Recognition of FabZ by a nanobody

The target was 3-hydroxyacyl-[acyl-carrier-protein] dehydratase FabZ: MIADIRRVLPHRYPMLLVDAVTELVPGERLTARKAVTANEPWYADLPDDLRAEQLAYPQVLLVESWCQAAGVLATWESPNPDVLTGTVMLFGGISGIEFHRPVMPGDVVEHHVEVFRALTDTVMFTGRSTVDGEAALTVSRIVMAFRPASVLLPDSLGRK

The starting nanobody, numbered sequentially rather than by an antibody scheme, was: QVQLQESGGGLVQPGSSLRLSCAASGFLFGFYRMHWVRQAPGKGPEWVSSINPSGTTKNYATSVKGRFSISRDNPSKTLYLQMNSLRPEDSAVYYCAATNVNINTRDVGLFLYRGQGTQVTVSS

Predicted complex (target, then binder):
């Protein structure tokens, strides 16, 4: 499970924010999990007098964790082990982000991702993240573009 | 540019088998529901079979169920139709087609891409 995630995603500590894939229908949908703990880097230097709600998992990291789950679905059947060759996946944008309740240390977040629409070189995903079945995050759309790896090369290659 | 190229058709006798292939390029094949559609002379198009992106959910028209088998190979971007126990009424031009996965339809007017077709003729 985690070995499969590390095979398809380049992210590593402290920015690998998906722990397991629990359901996968390639090309259609995925469910993944992220356990949120008090022992994560962003909690390292917080003041001792914070209120409980101030210890919520940062919303930007919740979105990133969900985006990584979408990335697993997007690249599952076509991993990109060499970003200098083949097809690379580029982030094209995310929209319709709504936060419904805080995620706290001790929670297990369940990310649900599904294909919303596929185009010739682009896939759009939608979904949500839940804690104990209740929505914490909803995402209307993330856009992933698939382009030749050559778009990452400097202009000096064959262009004068 | 999107291309779907069917092959494997031919002239065969009743009871024969044929395997149709559809080579796909220019689109993200693994994110599409794929279909086989056939059209006999003077008739409208008839949906035959479909297969989801992972190949785990397959559907068939009643007229071919039990005789035809759809499959796909995503690494090679190829769709297949194994046709067994062929009958004269199976004679048609066979097309592969694609829809988005969330469009579960047998309406050929809603297909995003369609190939040029391969002729299957079953006669004694």

All structures and binding effects described here were computed, and none was measured.

The first mutant was F27L/N102Y. In the binder, Phe27 of CDR1 grazed target Thr120, and Asn102 of CDR3 hydrogen-bonded to the backbone of target Phe116. Binding-wise, the mutant was predicted to be severely impaired, and the starting sequence remained the working design. No reliable complex emerged. Losing the backbone bond may have mattered, but the two edits could not be separated.

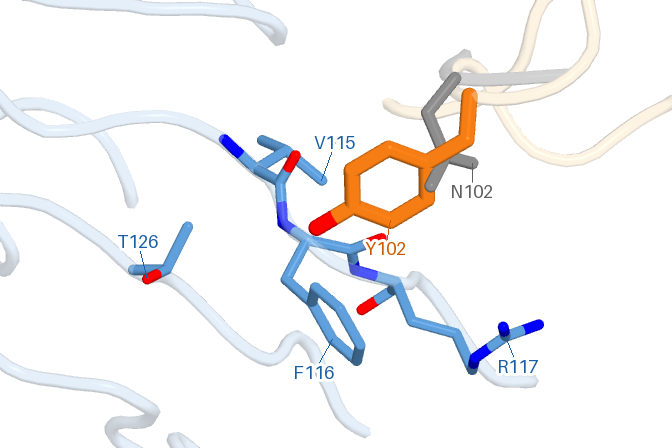
N102Y is overlaid on the earlier pose, with the old side chain gray, the new one orange, and target Val115, Phe116, Arg117 and Thr126 blue. These views use one predicted model apiece and draw its polar contacts as dashes; the text goes by what most predictions agree on, which may be fewer bonds.

G26A/F31I changed two CDR1 residues. Gly26 lay at the edge of target Thr120, while Phe31 nestled among target Gly27, Ala74, Val115, Val123 and Phe125. In this model, the pair appeared to leave the binder far worse at binding. Its placement became uncertain. A branched isoleucine might fill that hydrophobic patch less well than a flat ring, or alanine might restrict the loop.

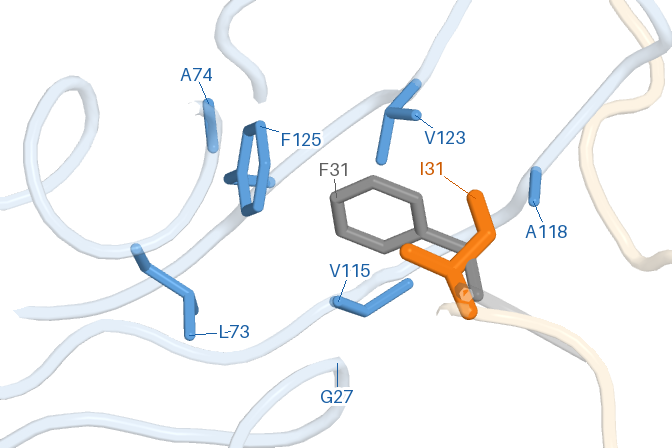
F31I is overlaid on the earlier pose among target Gly27, Ala74, Val115, Val123 and Phe125.

F27S/P53N replaced binder Phe27, beside target Thr120, and CDR2 Pro53, which rested against target Gly27 and Glu28. When introduced into this binder, the edits greatly impaired predicted binding. No dependable binding mode was found. Each exchanged a nonpolar ring for a polar group, so lost packing or looser loops were plausible causes.

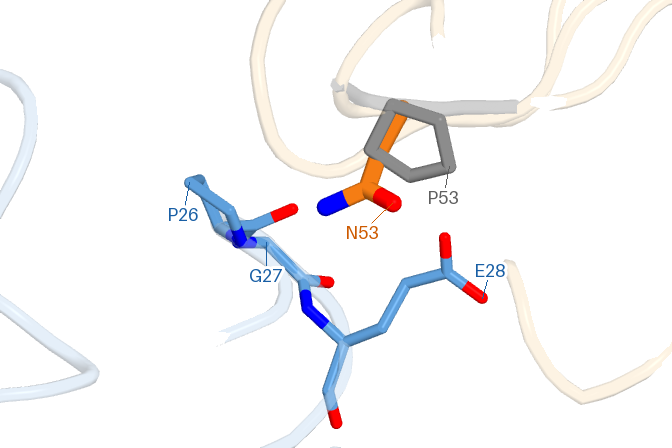
P53N is overlaid on the earlier pose beside target Pro26, Gly27 and Glu28.

Y32F removed the hydroxyl from CDR1 Tyr32, which lay against target Ala118 and hydrogen-bonded to the backbone of target Ala118 and Leu119. Predicted affinity after Y32F stood above that of the working design, and the edit was kept. Phe32 packed against both target residues, and binder Phe27 settled onto target Thr120. The hydroxyl's bonds had perhaps not repaid the cost of removing it from water, whereas a plain ring suited the two nonpolar side chains.

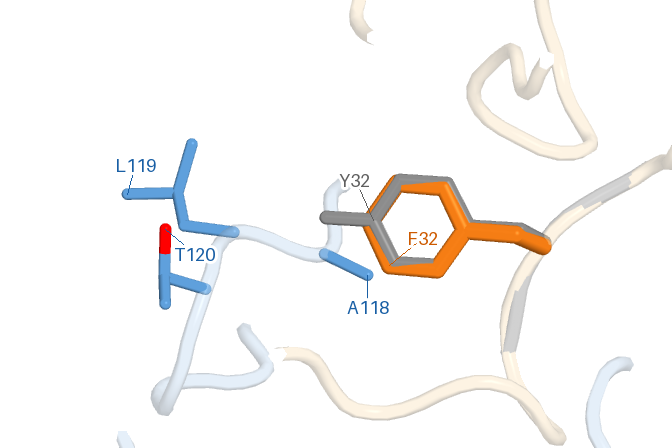
Y32F is shown with target Ala118, Leu119 and Thr120.

P53L/N100I altered binder Pro53, against target Gly27 and Glu28, and CDR3 Asn100, which hydrogen-bonded to the backbone of target Ala118. In binding terms, this mutant was computed to be badly impaired. It could not be placed with confidence. Isoleucine has no side-chain group for hydrogen bonding, and leucine is bulkier and more flexible than proline; either could have been responsible.

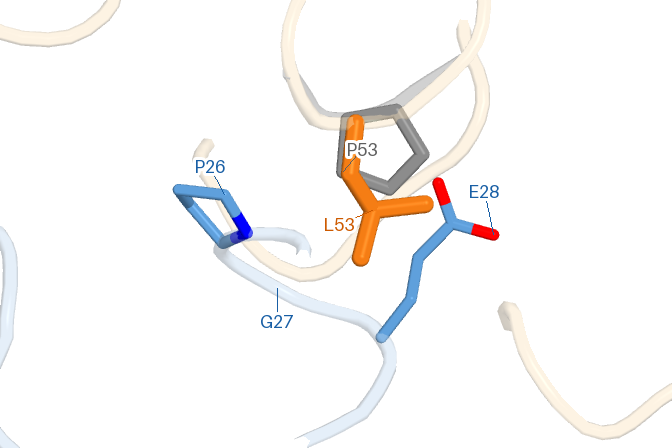
P53L is overlaid on the earlier pose near target Pro26, Gly27 and Glu28.

L28S/V101R changed two aliphatic binder residues. CDR1 Leu28 shared a backbone-to-backbone hydrogen bond with target Thr120 and packed against target Thr120, Asp121, Thr122 and Phe146. CDR3 Val101 touched target Glu28 and Val115. In the model, the edits appeared to make a much poorer binder. Without a trustworthy structure, one could only infer that polar replacements sacrificed useful packing, even though arginine might have paired with target Glu28.

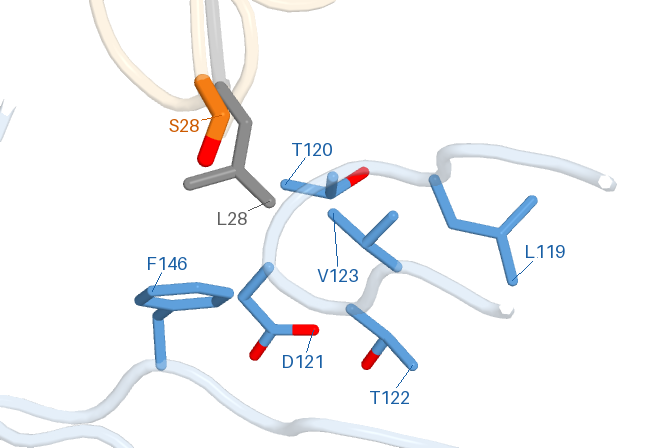
L28S is overlaid on the earlier pose beside target Thr120, Asp121, Thr122 and Phe146.

F27H/F32P replaced two CDR1 rings, Phe27 on target Thr120 and Phe32 on target Ala118 and Leu119. Introduced together, they sharply weakened predicted binding. The geometry of the complex was left unresolved. Proline could have both removed aromatic packing and distorted the loop, although the histidine's share was unknown.

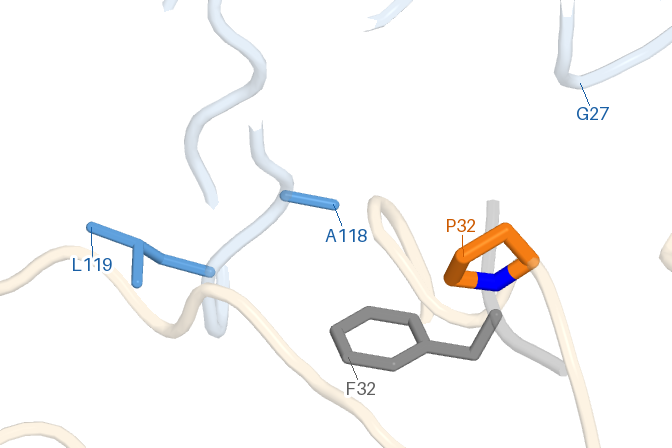
F32P is overlaid on the earlier pose with target Gly27, Ala118 and Leu119.

G26Q/L28Q put glutamines in place of binder Gly26, which skimmed target Thr120, and Leu28, which lay against target Thr120 through Thr122 and Phe146. Computed affinity fell below that of the working design. Gln26 remained peripheral, while Gln28 retained only the contact with target Phe146 and lost the backbone bond. Binder Val101 also slipped off target Val115. The leucine side chain had probably helped hold its own backbone in bonding position.

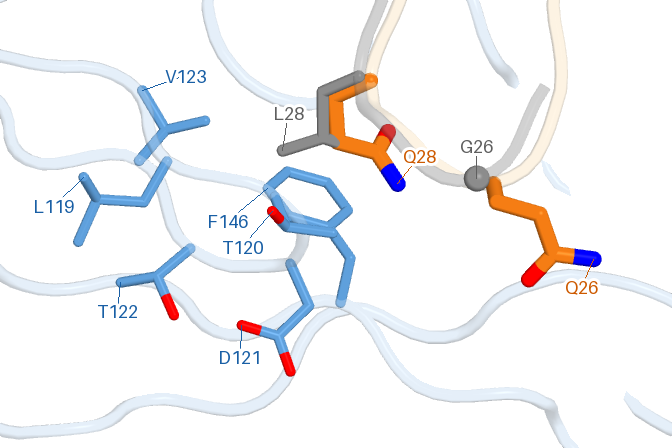
G26Q/L28Q is shown with target Thr120, Asp121, Thr122 and Phe146.

T99S/N100Q changed neighbours in CDR3. Thr99 had no lasting target contact, and Asn100 bonded to the backbone of target Ala118. Binding-wise, the mutant was predicted to be improved, and both edits entered the working design. Gln100 kept the hydrogen bond and added packing against target Arg117, while Ser99 stayed out of contact. The longer amide offered a likely explanation, though neither edit was tested alone.

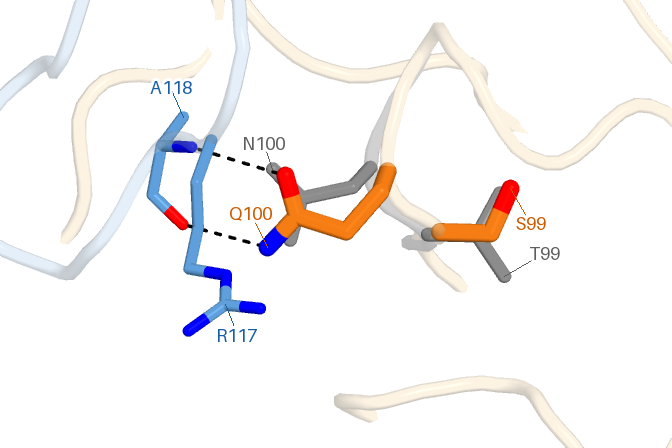
T99S/N100Q is shown with target Arg117 and Ala118.

V108P/L112D replaced CDR3 Val108 and Leu112, neither of which consistently touched the target. In this model, the pair appeared to leave the binder better at binding, and both edits were carried forward. The new residues made no stable target contacts either, so contacts did not explain the gain. An effect on loop shape was one possibility.

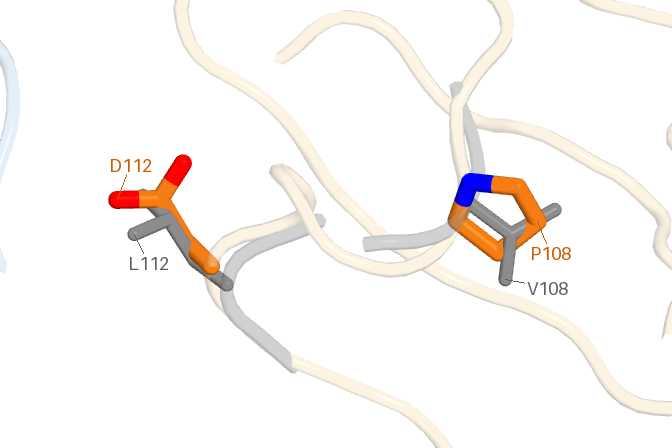
V108P/L112D is shown with no target residue close enough to draw.

L28F/N102Y brought rings to binder Leu28, which adjoined target Thr120 through Thr122 and Phe146, and Asn102, which bonded to the backbone of target Phe116. When introduced, these edits severely impaired modelled binding. Phe28 lost the backbone bond to target Thr120 and the contact with Thr122. Tyr102 only brushed target Phe116 and Arg117, and binder Val101 left target Val115. The larger side chains may have prevented the close approach that both hydrogen bonds required.

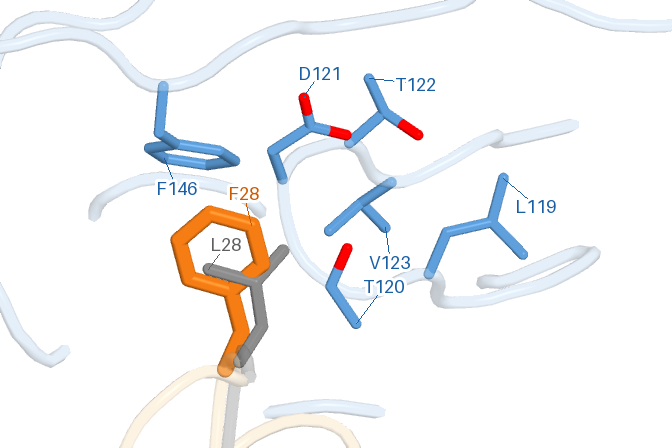
L28F is shown with target Thr120, Asp121, Thr122 and Phe146.

F32P/S54I altered binder Phe32, on target Ala118 and Leu119, and CDR2 Ser54, on target Pro26. Expected affinity stood far below that of the working design. No convincing complex was obtained, as with the earlier mutant containing F32P. That repetition cast suspicion on the proline but revealed little about isoleucine at binder position 54.

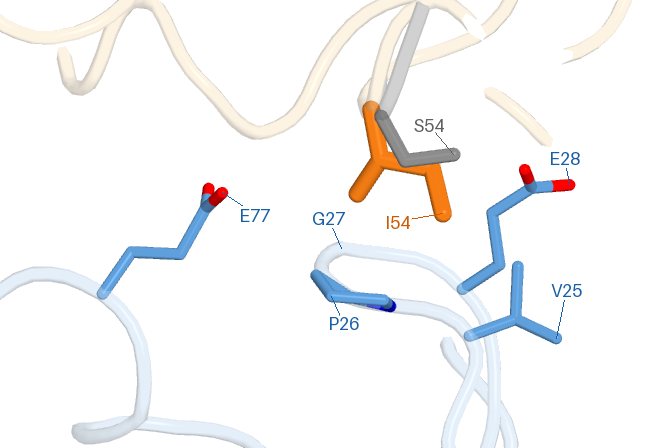
S54I is overlaid on the earlier pose near target Val25, Pro26, Gly27, Glu28 and Glu77.

F27R alone replaced the CDR1 ring that leaned on target Thr120. As to binding, the mutant was predicted to be impaired. Arg27 instead hydrogen-bonded to target Thr87 and packed against target Thr87 and Phe146, while binder Leu28 gained contact with target Val123. These additions apparently did not offset losing the ring, perhaps because a flexible, charged side chain is costly to immobilize and desolvate.

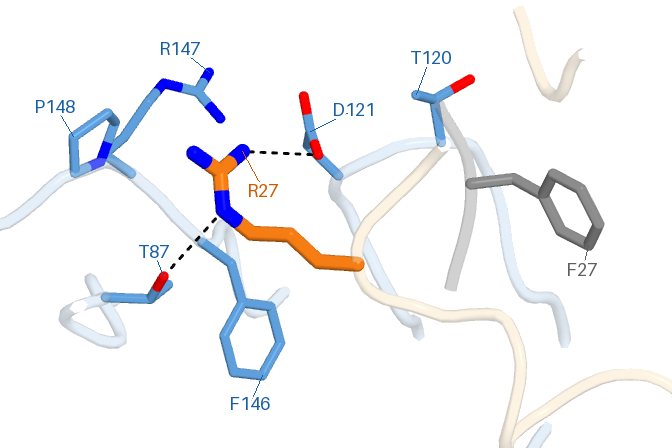
F27R is shown near target Thr87, Thr120 and Phe146, with the earlier binder overlaid on the new pose.

Y113E changed CDR3 Tyr113, which made only glancing contact with target Leu119 and Thr120. In this model, the edit appeared to leave the binder worse at binding. Glu113 had no persistent target contact. The tyrosine may have sheltered the interface rim or supported nearby binder residues in a way that a carboxylate could not.

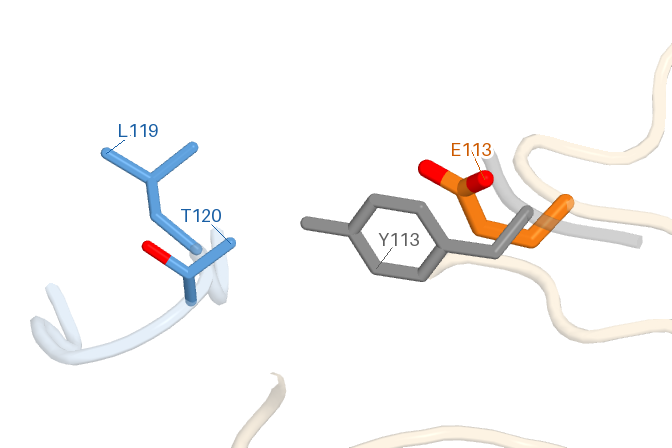
Y113E is shown with target Leu119 and Thr120.

F32V/Y113D removed two binder rings, Phe32 on target Ala118 and Leu119, and Tyr113 at the fringe of target Leu119 and Thr120. Placed in this binder, the edits greatly reduced predicted binding. Val32 scarcely reached target Ala118, and Asp113 made no regular contact. Binder Phe27 and Leu28 both came away from target Thr120, breaking the backbone bond. One or both rings therefore seemed to help seat CDR1.

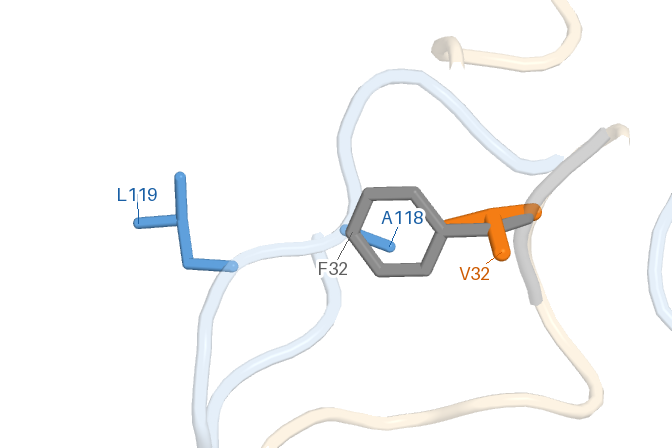
F32V is shown with target Ala118 and Leu119.

F111Y added a hydroxyl to CDR3 Phe111, which had no sustained contact with the target. Predicted affinity stood about level with that of the working design, and the edit was not kept. Tyr111 likewise stayed clear of the target, presumably leaving its hydroxyl little to gain or disturb.

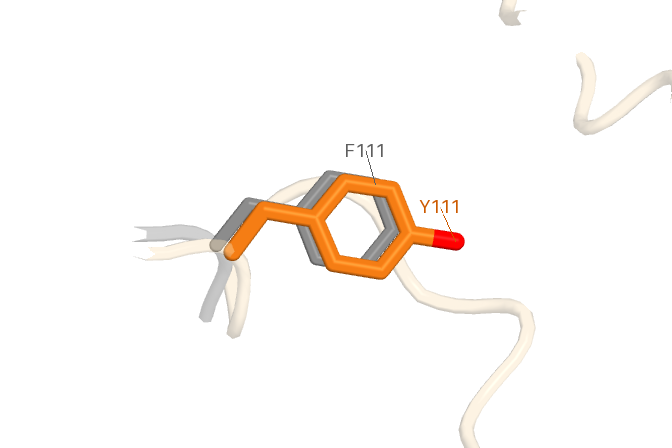
F111Y is shown with no target residue near enough to include.

F32Y/Q100D restored tyrosine at binder Phe32, on target Ala118 and Leu119, and replaced binder Gln100, which packed against target Arg117 and Ala118 and bonded to the latter's backbone. Binding-wise, the mutant was computed to be heavily impaired. Tyr32 touched target Ala118 and bonded to its backbone but did not pack against Leu119. Asp100 lost the hydrogen bond and only grazed its two target neighbours. The reversion probably cost something, given the earlier Y32F result. Aspartate, short and unable to donate a side-chain hydrogen bond, likely added to the loss, and it formed no salt bridge with target Arg117.

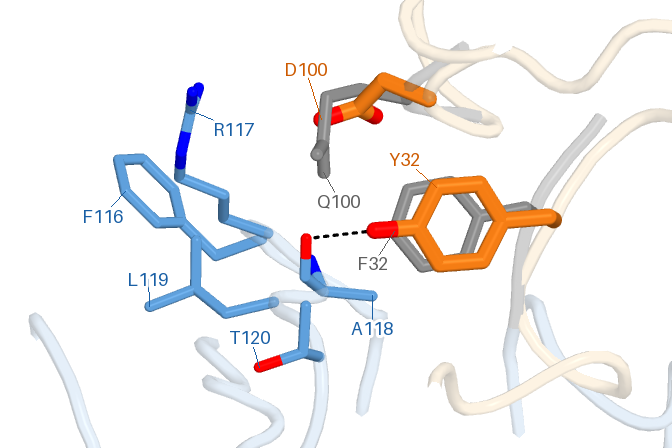
F32Y/Q100D is shown with target Phe116, Arg117, Ala118, Leu119 and Thr120.

G30R/N52H changed CDR1 Gly30, which lightly touched target Gly27 and Glu77, and CDR2 Asn52, which hydrogen-bonded to target Glu28. In the model, the pair appeared to leave the binder about as good as before, and it was not adopted. Arg30 bonded to the backbone of target Ala74. His52 kept the bond to target Glu28 and packed against it, while binder Pro53 lost its own contact there. Gains and losses may have cancelled.

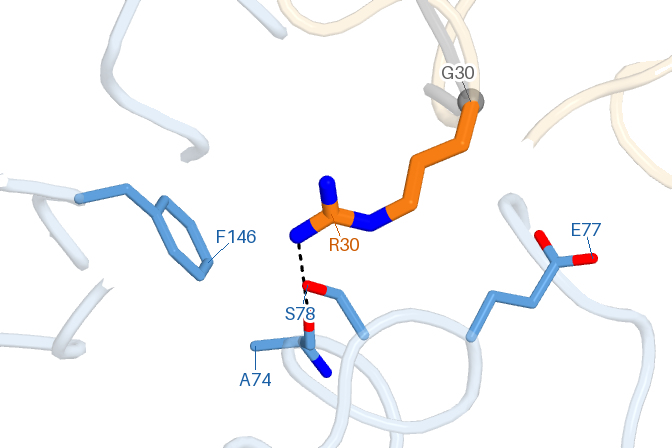
G30R is shown with target Ala74, Glu77, Ser78 and Phe146.

The best design overall carried Y32F/T99S/N100Q/V108P/L112D, had a confidently modelled interface and was predicted to bind far better than the start. Its sequence was: QVQLQESGGGLVQPGSSLRLSCAASGFLFGFFRMHWVRQAPGKGPEWVSSINPSGTTKNYATSVKGRFSISRDNPSKTLYLQMNSLRPEDSAVYYCAASQVNINTRDPGLFDYRGQGTQVTVSS

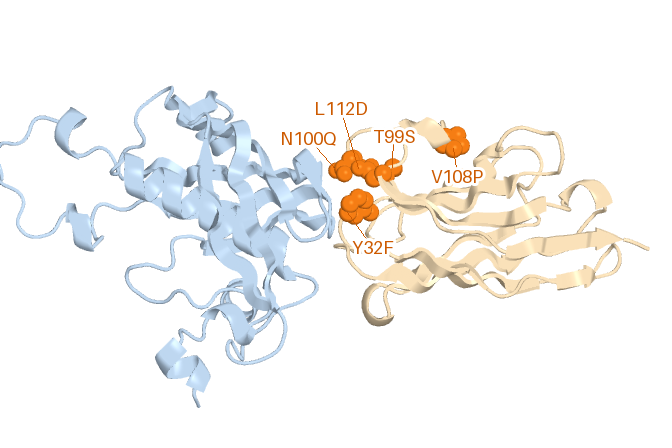
The whole final complex is shown with the target pale blue, the binder pale orange and the side chains that differ from the start as orange spheres.

The predictions favored a hydrophobic CDR1, with binder Phe27 on target Thr120, Leu28 against target Thr120 through Thr122 and Phe146, Phe31 in the patch around target Val115, Val123 and Phe125, and Phe32 on target Ala118 and Leu119. Single edits supported phenylalanine over arginine at binder position 27 and over tyrosine at 32, although both alternatives made more hydrogen bonds. The other CDR1 preferences rested on paired edits and were less certain.

In CDR3, the predictions favored neutral amides able to reach the target backbone, Gln100 to target Ala118 and Asn102 to target Phe116, with nonpolar Val101 between them. Tyrosine was preferred to glutamate at binder position 113, and Pro108 with Asp112 helped for reasons the contacts did not reveal. Compact binder Pro53 and Ser54 covered target Pro26 through Glu28, while binder Asn52 and framework Asn74 supplied hydrogen bonds to target Glu28 and Glu77, respectively.

The predictions disfavored mutants that put polar or bulkier residues at binder position 28, removed the rings at 27, 31, 32 or 53, or gave up the amides at 100 and 102. On this surface, they favored closely fitted nonpolar side chains together with preserved hydrogen bonds from binder positions 28, 100 and 102 to the target backbone.